# Design review: a nanobody against a bacterial four helix bundle protein

The starting design was a 123-residue nanobody that could not be placed reliably on its target, a bacterial four helix bundle protein. All structures and binding effects here were computed, not measured.

Target sequence: MIAPTTHRDLLAWAEAMTLVEVVYRDTAGFPKEETYGLVSQIRRAAVSVPSNIAEGAARNSSREWVQFLGITCGSLAELDTQLELAIRLGFLKADAPAVNQMHRVGRLVRLLRKSLKIRSDEKK

Starting nanobody: EVQLVESGGGLVQPGGSLRLSCAASGFTISDYAMSWVRQAPGKGLEWIGRIFSDGLTVYNPSLESLVTISRDNSKNTLYLQMNSLRAEDTATYYCARDSYDPLYIGPGGMDYWGQGTTVTVSS

A model of the two together, with the target as the first chain:
């Protein structure tokens, strides 16, 4: 088995990059008064997701990688909350592509995190 | 003993559909990520897609509209549904068990492979 050499080899990173693209598209139609409010917060949380995956992948230990995936989960929870607010405020549909992609990325991050914990435990 | 046995291959006309099966023994299929991979005559391995232990699927983008991966945990069996088949889909199709590690895009990290089943798309 070949370990990834960069974050670009990671499925979770590739899907997280798609999440950012979709979030930018889905927030483009939000009210202009939200440009520096909810839109800014949503986009920042979305961008954090692939950024933290990439930072974790740049570390040389599985334990550090798991830590950054924990931070990634935090960014996903923040994004989840903000997209829910957008839905309740009528800016976004509940089945919007960003919501679906966020859940998909969350499952991949959880699977990656679980896989890395198994590896760390097996080395003990 | 871990074994994977593919079946369902054969001759199919262009535009047709086919469902391949992969019967697993020696392990529980839902505990692992599982992949389909194909090899056209004289060509290298091409990864088709993966189903993770929780049921999430990921596909090679070039094939995503043509294929669906599923499984039946009660039969310990993996499936590949292929639609709108073309001559270039002629290949030997393999199922493979991924390691615990869902890190990779493509066929890396597979520890057990079936013998393959041959699909020929021809008029």
């Amino acid at each position: 088995m070949i370990a990834p050499t960069t974050h670009r080899d990671l499925l979770a990173w590739a899907e997280a990059m798609t999440l950012v693209e979709v979030v930018y598209r889905d927030t483009a139609g939000f009210p202009k008064e939200e440009t520096y409010g909810l839109v800014s917060q949503i986009r920042r949380a979305a961008v954090s997701v692939p950024s933290n995956i990439a930072e974790g992948a740049a570390r040389n230990s599985s334990r550090e990688w798991v830590q950054f995936l924990g931070i990634t989960c935090g960014s996903l929870a923040e994004l989840d909350t903000q997209l829910e607010l957008a839905i309740r405020l009528g800016f976004l549909k509940a089945d919007a592509p960003a919501v679906n992609q966020m859940h998909r990325v969350g499952r991949l991050v959880r699977l990656l995190r679980k896989s890395l914990k198994i590896r760390s435990d097996e080395k003990k | 003993e871990v074994q994977l046995v593919e079946s369902g291959g054969g001759l199919v006309q262009p535009g047709g559909s086919l469902r391949l099966s992969c019967a697993a023994s020696g392990f529980t299929i839902s505990d692992y990520a599982m992949s389909w991979v194909r090899q056209a005559p004289g060509k290298g391995l091409e990864w088709i897609g993966r189903i993770f232990s929780d049921g999430l699927t990921v596909y090679n983008p070039s094939l995503e509209s043509l294929v669906t991966i599923s499984r039946d945990n009660s039969k310990n069996t993996l499936y590949l549904q292929m639609n709108s088949l073309r001559a270039e889909d002629t290949a030997t199709y393999y199922c493979a068990r991924d390691s615990y590690d869902p890190l990779y895009i493509g066929p890396g990290g597979m520890d057990y492979w079936g013998q393959g089943t041959t699909v020929t798309v021809s008029s």

Numbering is sequential along each chain and follows no antibody scheme. Residues belong to the binder unless marked as the target's.

## The CDR2 and CDR3 loops

Round 1, D54L+L56M+Y104F, was predicted to bind more loosely than the starting design. It removed a negative charge from CDR2, swapped a nearby leucine for flexible methionine, and took the hydroxyl off a CDR3 ring. Neither design had a dependable pose, so contacts could not explain the loss.

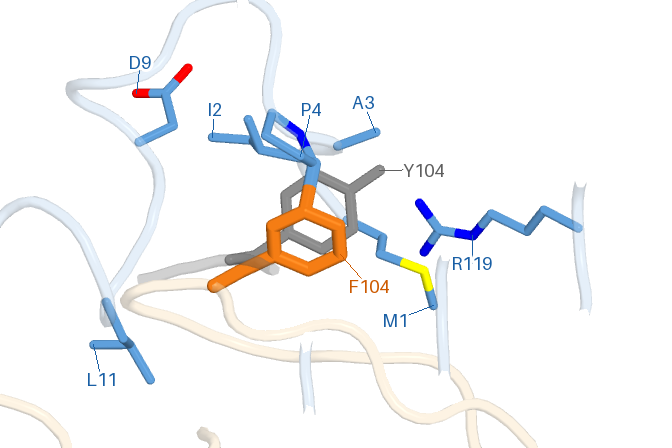
Y104F is shown near target I2, A3, P4 and D9, with the old side chain gray, the new one orange and target residues blue. Here and below, any dashes link polar atoms that lie close in one sampled model; only those that persist from model to model count as bonds in the text.

In round 2's G55S+L56E variant, predicted recognition of the target was poorer. Serine restricts the backbone more than glycine, and glutamate put a charge where CDR2 had been hydrophobic. Either might have hurt, but the placement remained uncertain.

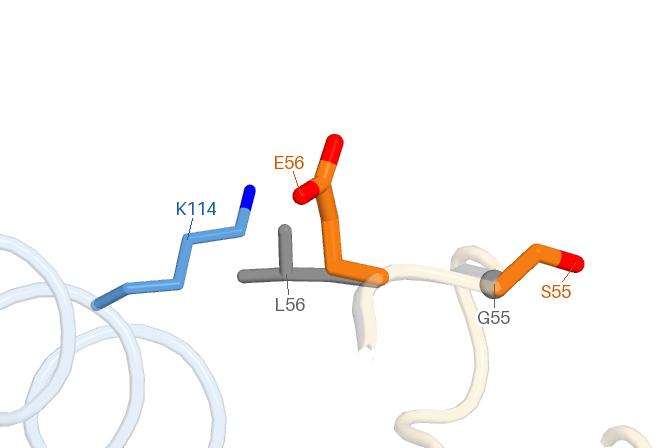
G55S+L56E is shown with target K114, the old binder laid onto the new pose.

Predicted affinity after L56R+P102N, in round 3, was reduced. CDR2 took a positive charge this time, while CDR3 traded a rigid proline for polar asparagine. Again there were no trustworthy contacts to interpret.

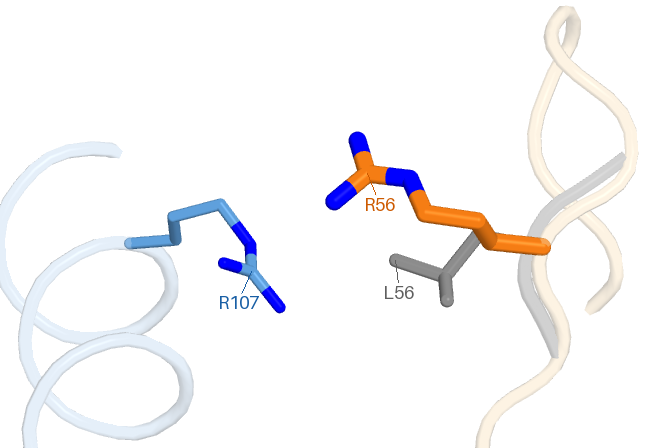
L56R is shown with target R107, the old binder laid onto the new pose.

Round 4's S53L+L56W+V58F variant was expected to bind less tightly than the running best. Added hydrophobic bulk across CDR2 did not settle the pose, and the starting design was kept.

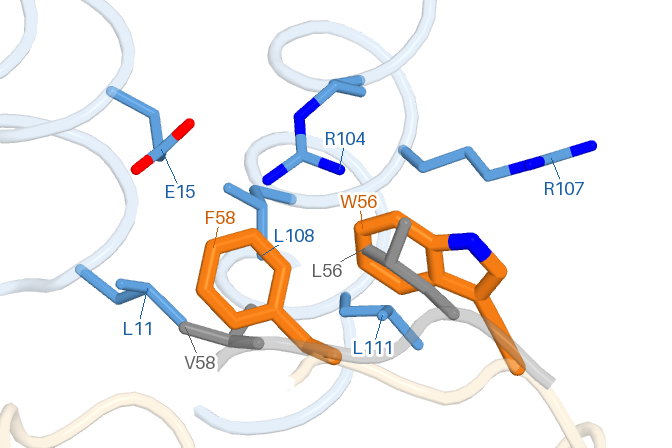
L56W+V58F is shown with target L11, E15, R104, R107, L108 and L111.

Round 5, Y100F+D101G+G108R, was predicted to bind more tightly and became the running best. With these CDR3 edits a credible pose emerged: F100 lay against target M1, G101 made no lasting contact, and R108 formed a salt bridge with target D9. Removing an acid and adding a base plausibly suited the loop to that aspartate, though no edit was tested alone.

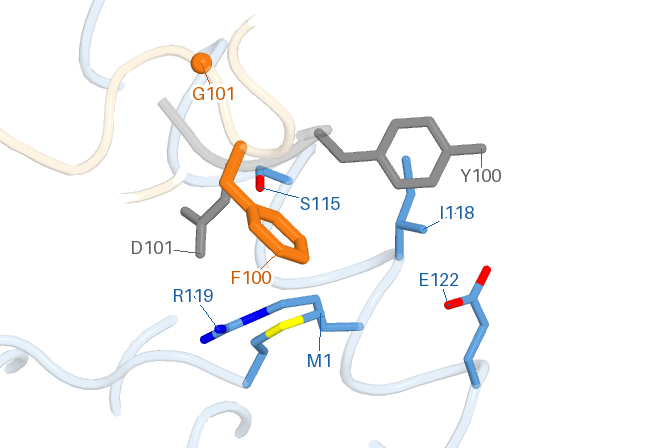
Y100F+D101G is shown with target M1, S115, I118, R119 and E122.

In round 6's I105H variant, predicted recognition was about the same. Histidine kept the backbone hydrogen bond from this CDR3 position to target D9 and the packing against target L11. Contact with target L10 was lost, while P102 reached target S115. A bond between backbones needs no particular side chain, which may explain the tolerance. The edit was not carried forward.

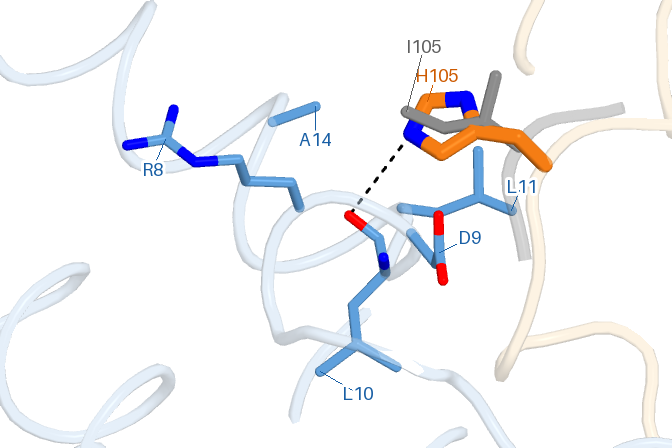
I105H is shown with target R8, D9, L10, L11 and A14.

## The target's helix face and N-terminal segment

Predicted affinity after D54T+T57S, in round 7, was sharply reduced. In CDR2, D54 had made a salt bridge and a backbone hydrogen bond to target R107, and T57 a backbone hydrogen bond to target R104. The variant had no reliable pose. Neutral threonine cannot replace the salt bridge, a likely cost, although T57S may have contributed.

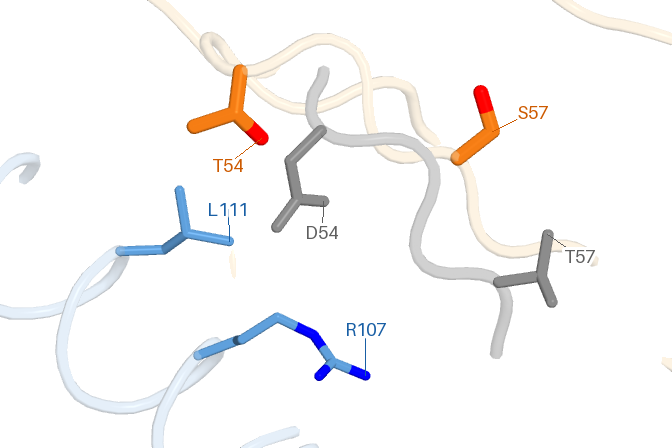
D54T+T57S is shown with target R107 and L111.

Round 8's L56A variant was expected to bind far less tightly than the running best. L56 had rested among target R104, R107 and L108, and with alanine the placement became uncertain. Arginine stems offer hydrophobic surface despite their charged tips, and a methyl group was probably too short to fill the space between them.

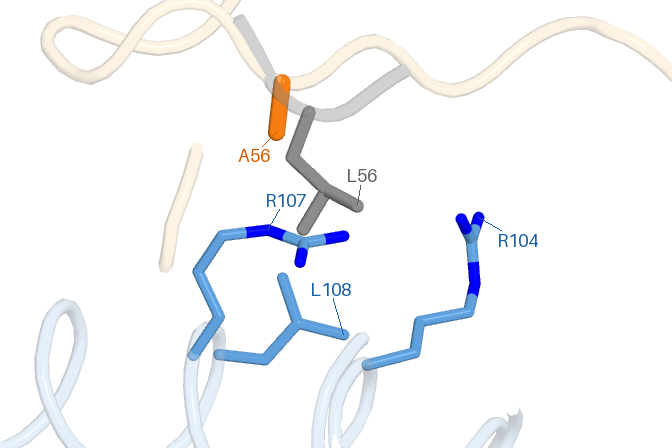
L56A is shown with target R104, R107 and L108.

Round 9, F100E+L103D, was predicted to bind much more loosely. In CDR3, F100 had covered target M1, while L103 had packed against target L112 and hydrogen-bonded, backbone to backbone, with target L11. No clear pose survived. Burying carboxylates against nonpolar side chains was probably costly, though the edits could not be judged separately.

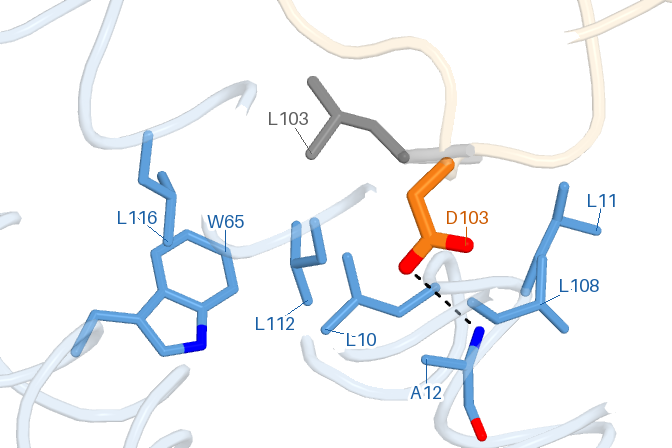
L103D is shown with target L10, L11, W65, L108, L112 and L116.

In round 10's V58W variant, predicted recognition was poorer. The small CDR2 valine had sat against target L11, and with tryptophan the binder lost its defined placement. The indole ring was likely too large for the site.

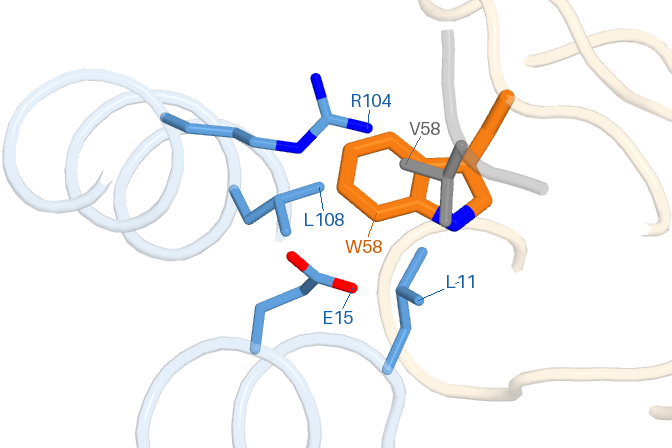
V58W is shown with target L11, E15, R104 and L108.

Predicted affinity after F52Y+S53P+Y104R, in round 11, fell steeply. In CDR2, F52 had packed against target L11, L108 and L111, and S53 had grazed target L111. In CDR3, Y104 had leaned on target P4 and hydrogen-bonded to the backbone of target I2 and A3. The pose became unreliable, perhaps because of a hydroxyl among leucines, a proline constraining the loop, or a charge replacing a ring.

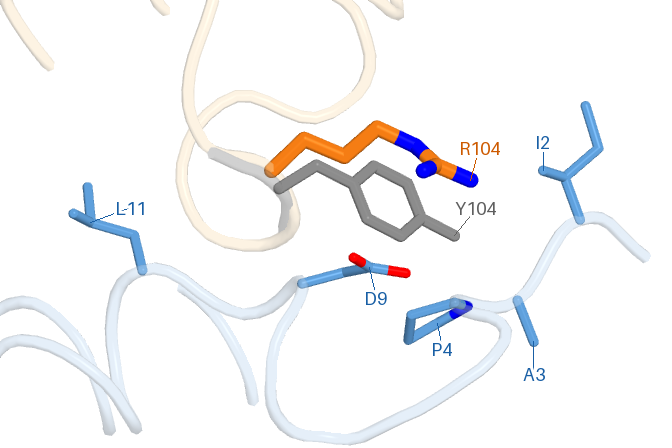
Y104R is shown with target I2, A3, P4, D9 and L11.

Round 12's V58I+F100L variant was expected to bind more tightly than the running best, and replaced it. I58 kept the contact with target L11 and extended to target E15 and L108, suggesting room for one more carbon where tryptophan had fared poorly. L100 only brushed target M1 and R119, while L103 gained target W65. Fuller packing at position 58 was a plausible cause, but it was not isolated.

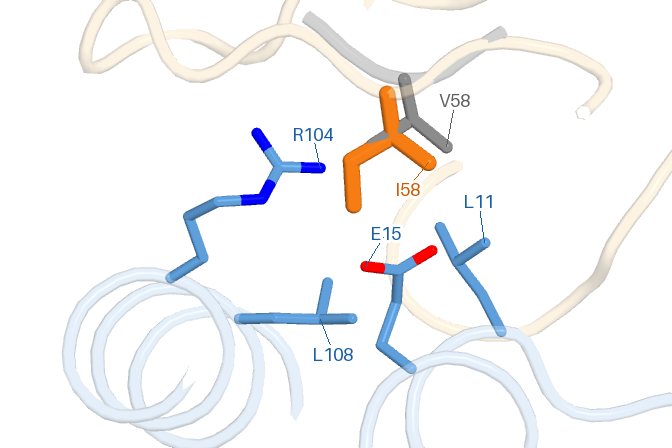
V58I is shown with target L11, E15, R104 and L108.

Round 13, L56F+P102L, was predicted to bind far more loosely. L56 had fitted among target R104, R107 and L108, and P102 against target L111, L112 and S115. Both replacements were hydrophobic, yet the variant could not be placed with confidence, so size or shape was the likelier problem.

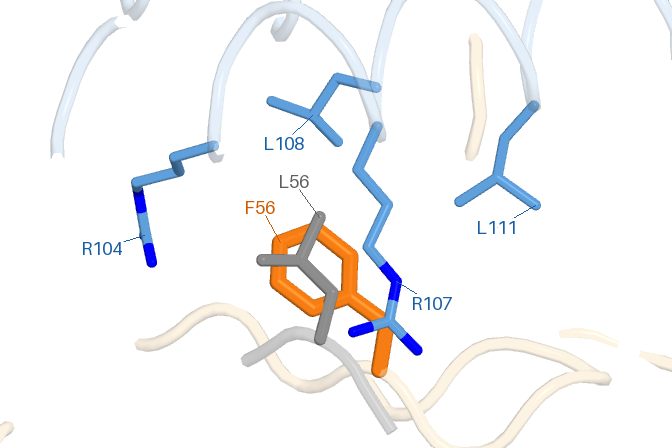
L56F is shown with target R104, R107, L108 and L111.

## The middle of CDR3 and the neighbouring loops

In round 14's L100F+Y104L+I105V variant, predicted recognition was poorer. F100 packed against target M1, I2 and R119. L104 kept target P4 and D9 but lost the tyrosine's hydrogen bond to target I2, while V105 retained the backbone bond to target D9. Neither smaller residue reached target L10, and L56 and T57 let go of target R104. Thinner contact along the target's N-terminal segment may have outweighed the added packing at position 100.

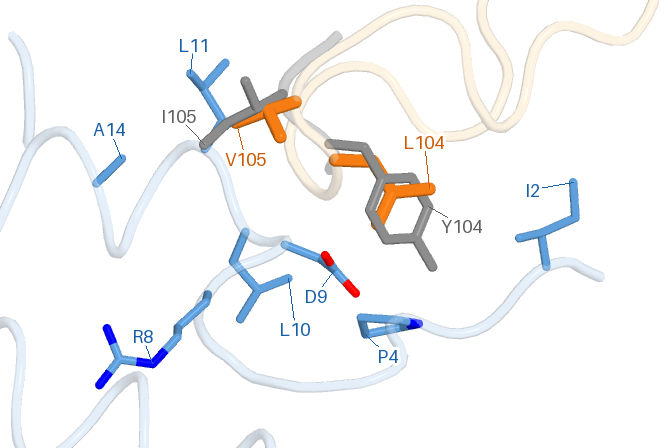
Y104L+I105V is shown with target I2, P4, D9, L10 and L11.

Predicted affinity after I29F, in round 15, was reduced. Neither side chain at this CDR1 position made steady contact, so the effect was presumably indirect, perhaps through a reshaped loop. D31 gained a salt bridge with target K114 and packing against target I118, but L56 and T57 lost target R104, and I58 lost target E15.

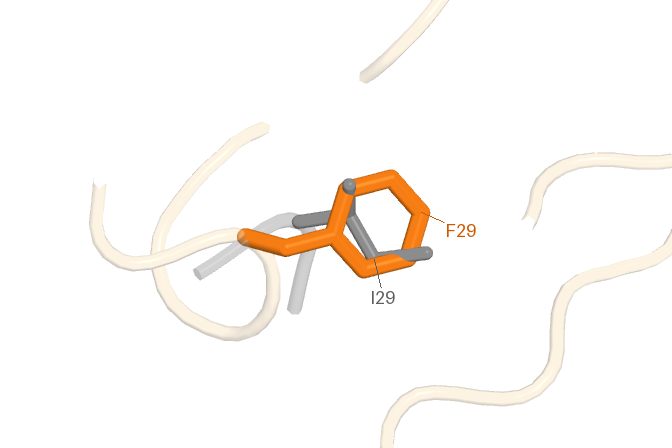
I29F is shown with the old binder laid onto the new pose and no target residue close enough to draw.

Round 16's Y104L+I105V variant was expected to bind less tightly than the running best, still the round 12 design. The hydrogen bond to target I2, the packing against target L10 and the L56 contact with target R104 disappeared again. The smaller pair was therefore unfavourable in this background even without L100F.

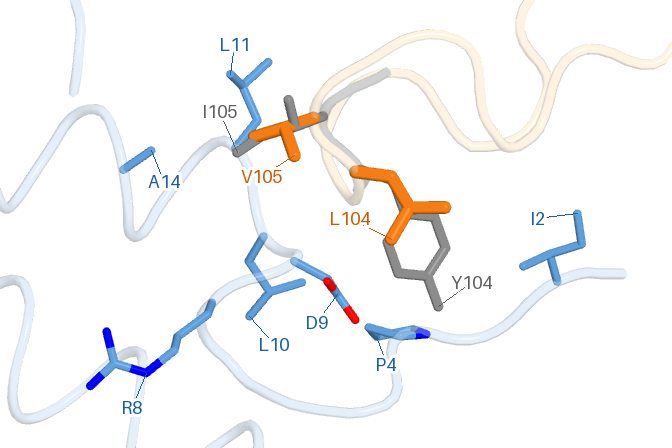
Y104L+I105V is shown with target I2, P4, R8, D9, L10, L11 and A14.

Round 17, P102G, was predicted to bind more tightly and was carried forward. Proline's packing against target L111, L112 and S115 gave way to a glancing contact with target L11. L103 gained target L111 and lost target W65, while L56 and T57 lost target R104. The contacts alone did not explain the gain, though glycine's flexibility may have let CDR3 seat L103 better.

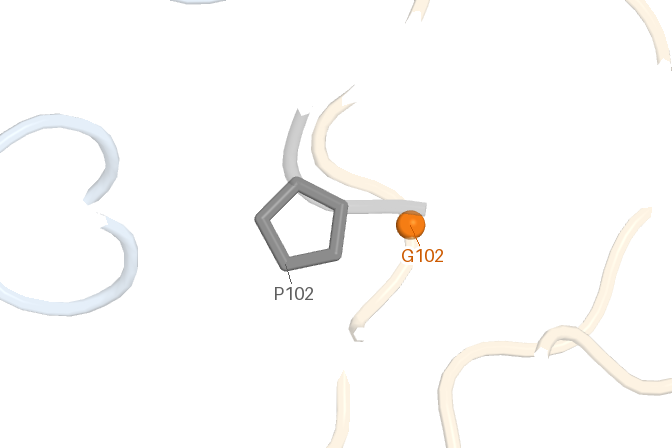
P102G is shown with the old binder laid onto the new pose and no target residue close enough to draw.

In round 18's S53T+Y104L+I105V variant, predicted recognition was better, and the edits were kept. T53 in CDR2 only grazed target L111, as serine had. Y104 had by now lost its hydrogen bond to target I2 and lay against target D9 and L10, whereas L104 reached target I2, P4 and D9. V105 gave up target L10 but kept target L11 and the backbone bond to target D9. With G102 in place, removing tyrosine may have cost less than before, although a contribution from S53T could not be excluded.

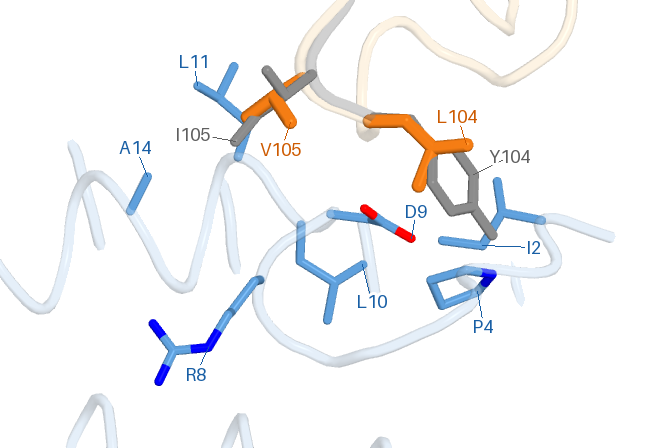
Y104L+I105V is shown beside target I2, P4, D9, L10 and L11.

## What the target wants from a binder

The best design overall came from round 18 and carried S53T+V58I+Y100L+D101G+P102G+Y104L+I105V+G108R. It was predicted to bind far better than the start, with moderate confidence in the modelled interface.

Final nanobody: EVQLVESGGGLVQPGGSLRLSCAASGFTISDYAMSWVRQAPGKGLEWIGRIFTDGLTIYNPSLESLVTISRDNSKNTLYLQMNSLRAEDTATYYCARDSLGGLLVGPRGMDYWGQGTTVTVSS

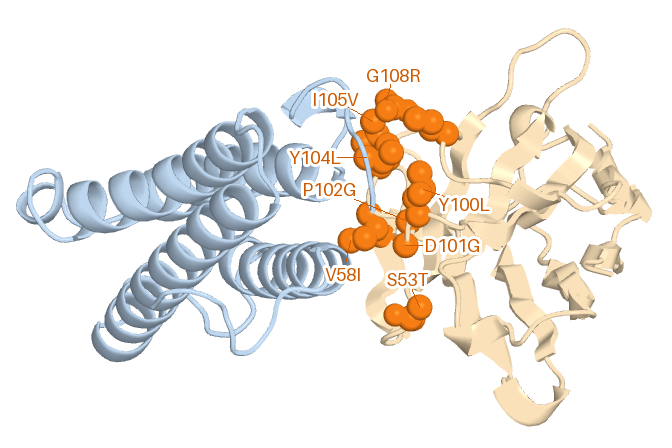
The final complex is shown with the target pale blue, the binder pale orange and side chains that differ from the start as orange spheres.

In CDR2, the predictions favoured closely fitted hydrophobic side chains: F52 over target L11, L108 and L111, L56 among target R104, R107 and L108, and I58 against target L11 and R104. Complementary charges flanked this patch, with D54 paired to target R107, framework E64 (never edited) to target R104, and R108 of CDR3 to target D9.

In CDR3, they favoured flexible glycine at 102, followed by aliphatic residues. L103 and V105 made backbone hydrogen bonds to target L11 and D9 respectively, and position 105 also tolerated histidine. The L104 and V105 pair was favoured only alongside G102 and T53.

The predictions argued against shrinking L56 to alanine, or placing tryptophan at 58 or phenylalanine at 29. Less directly, since these edits came in combinations, they also discouraged removing the D54 charge, putting aromatic or charged residues at 56, and introducing charges at 100, 103 or 104.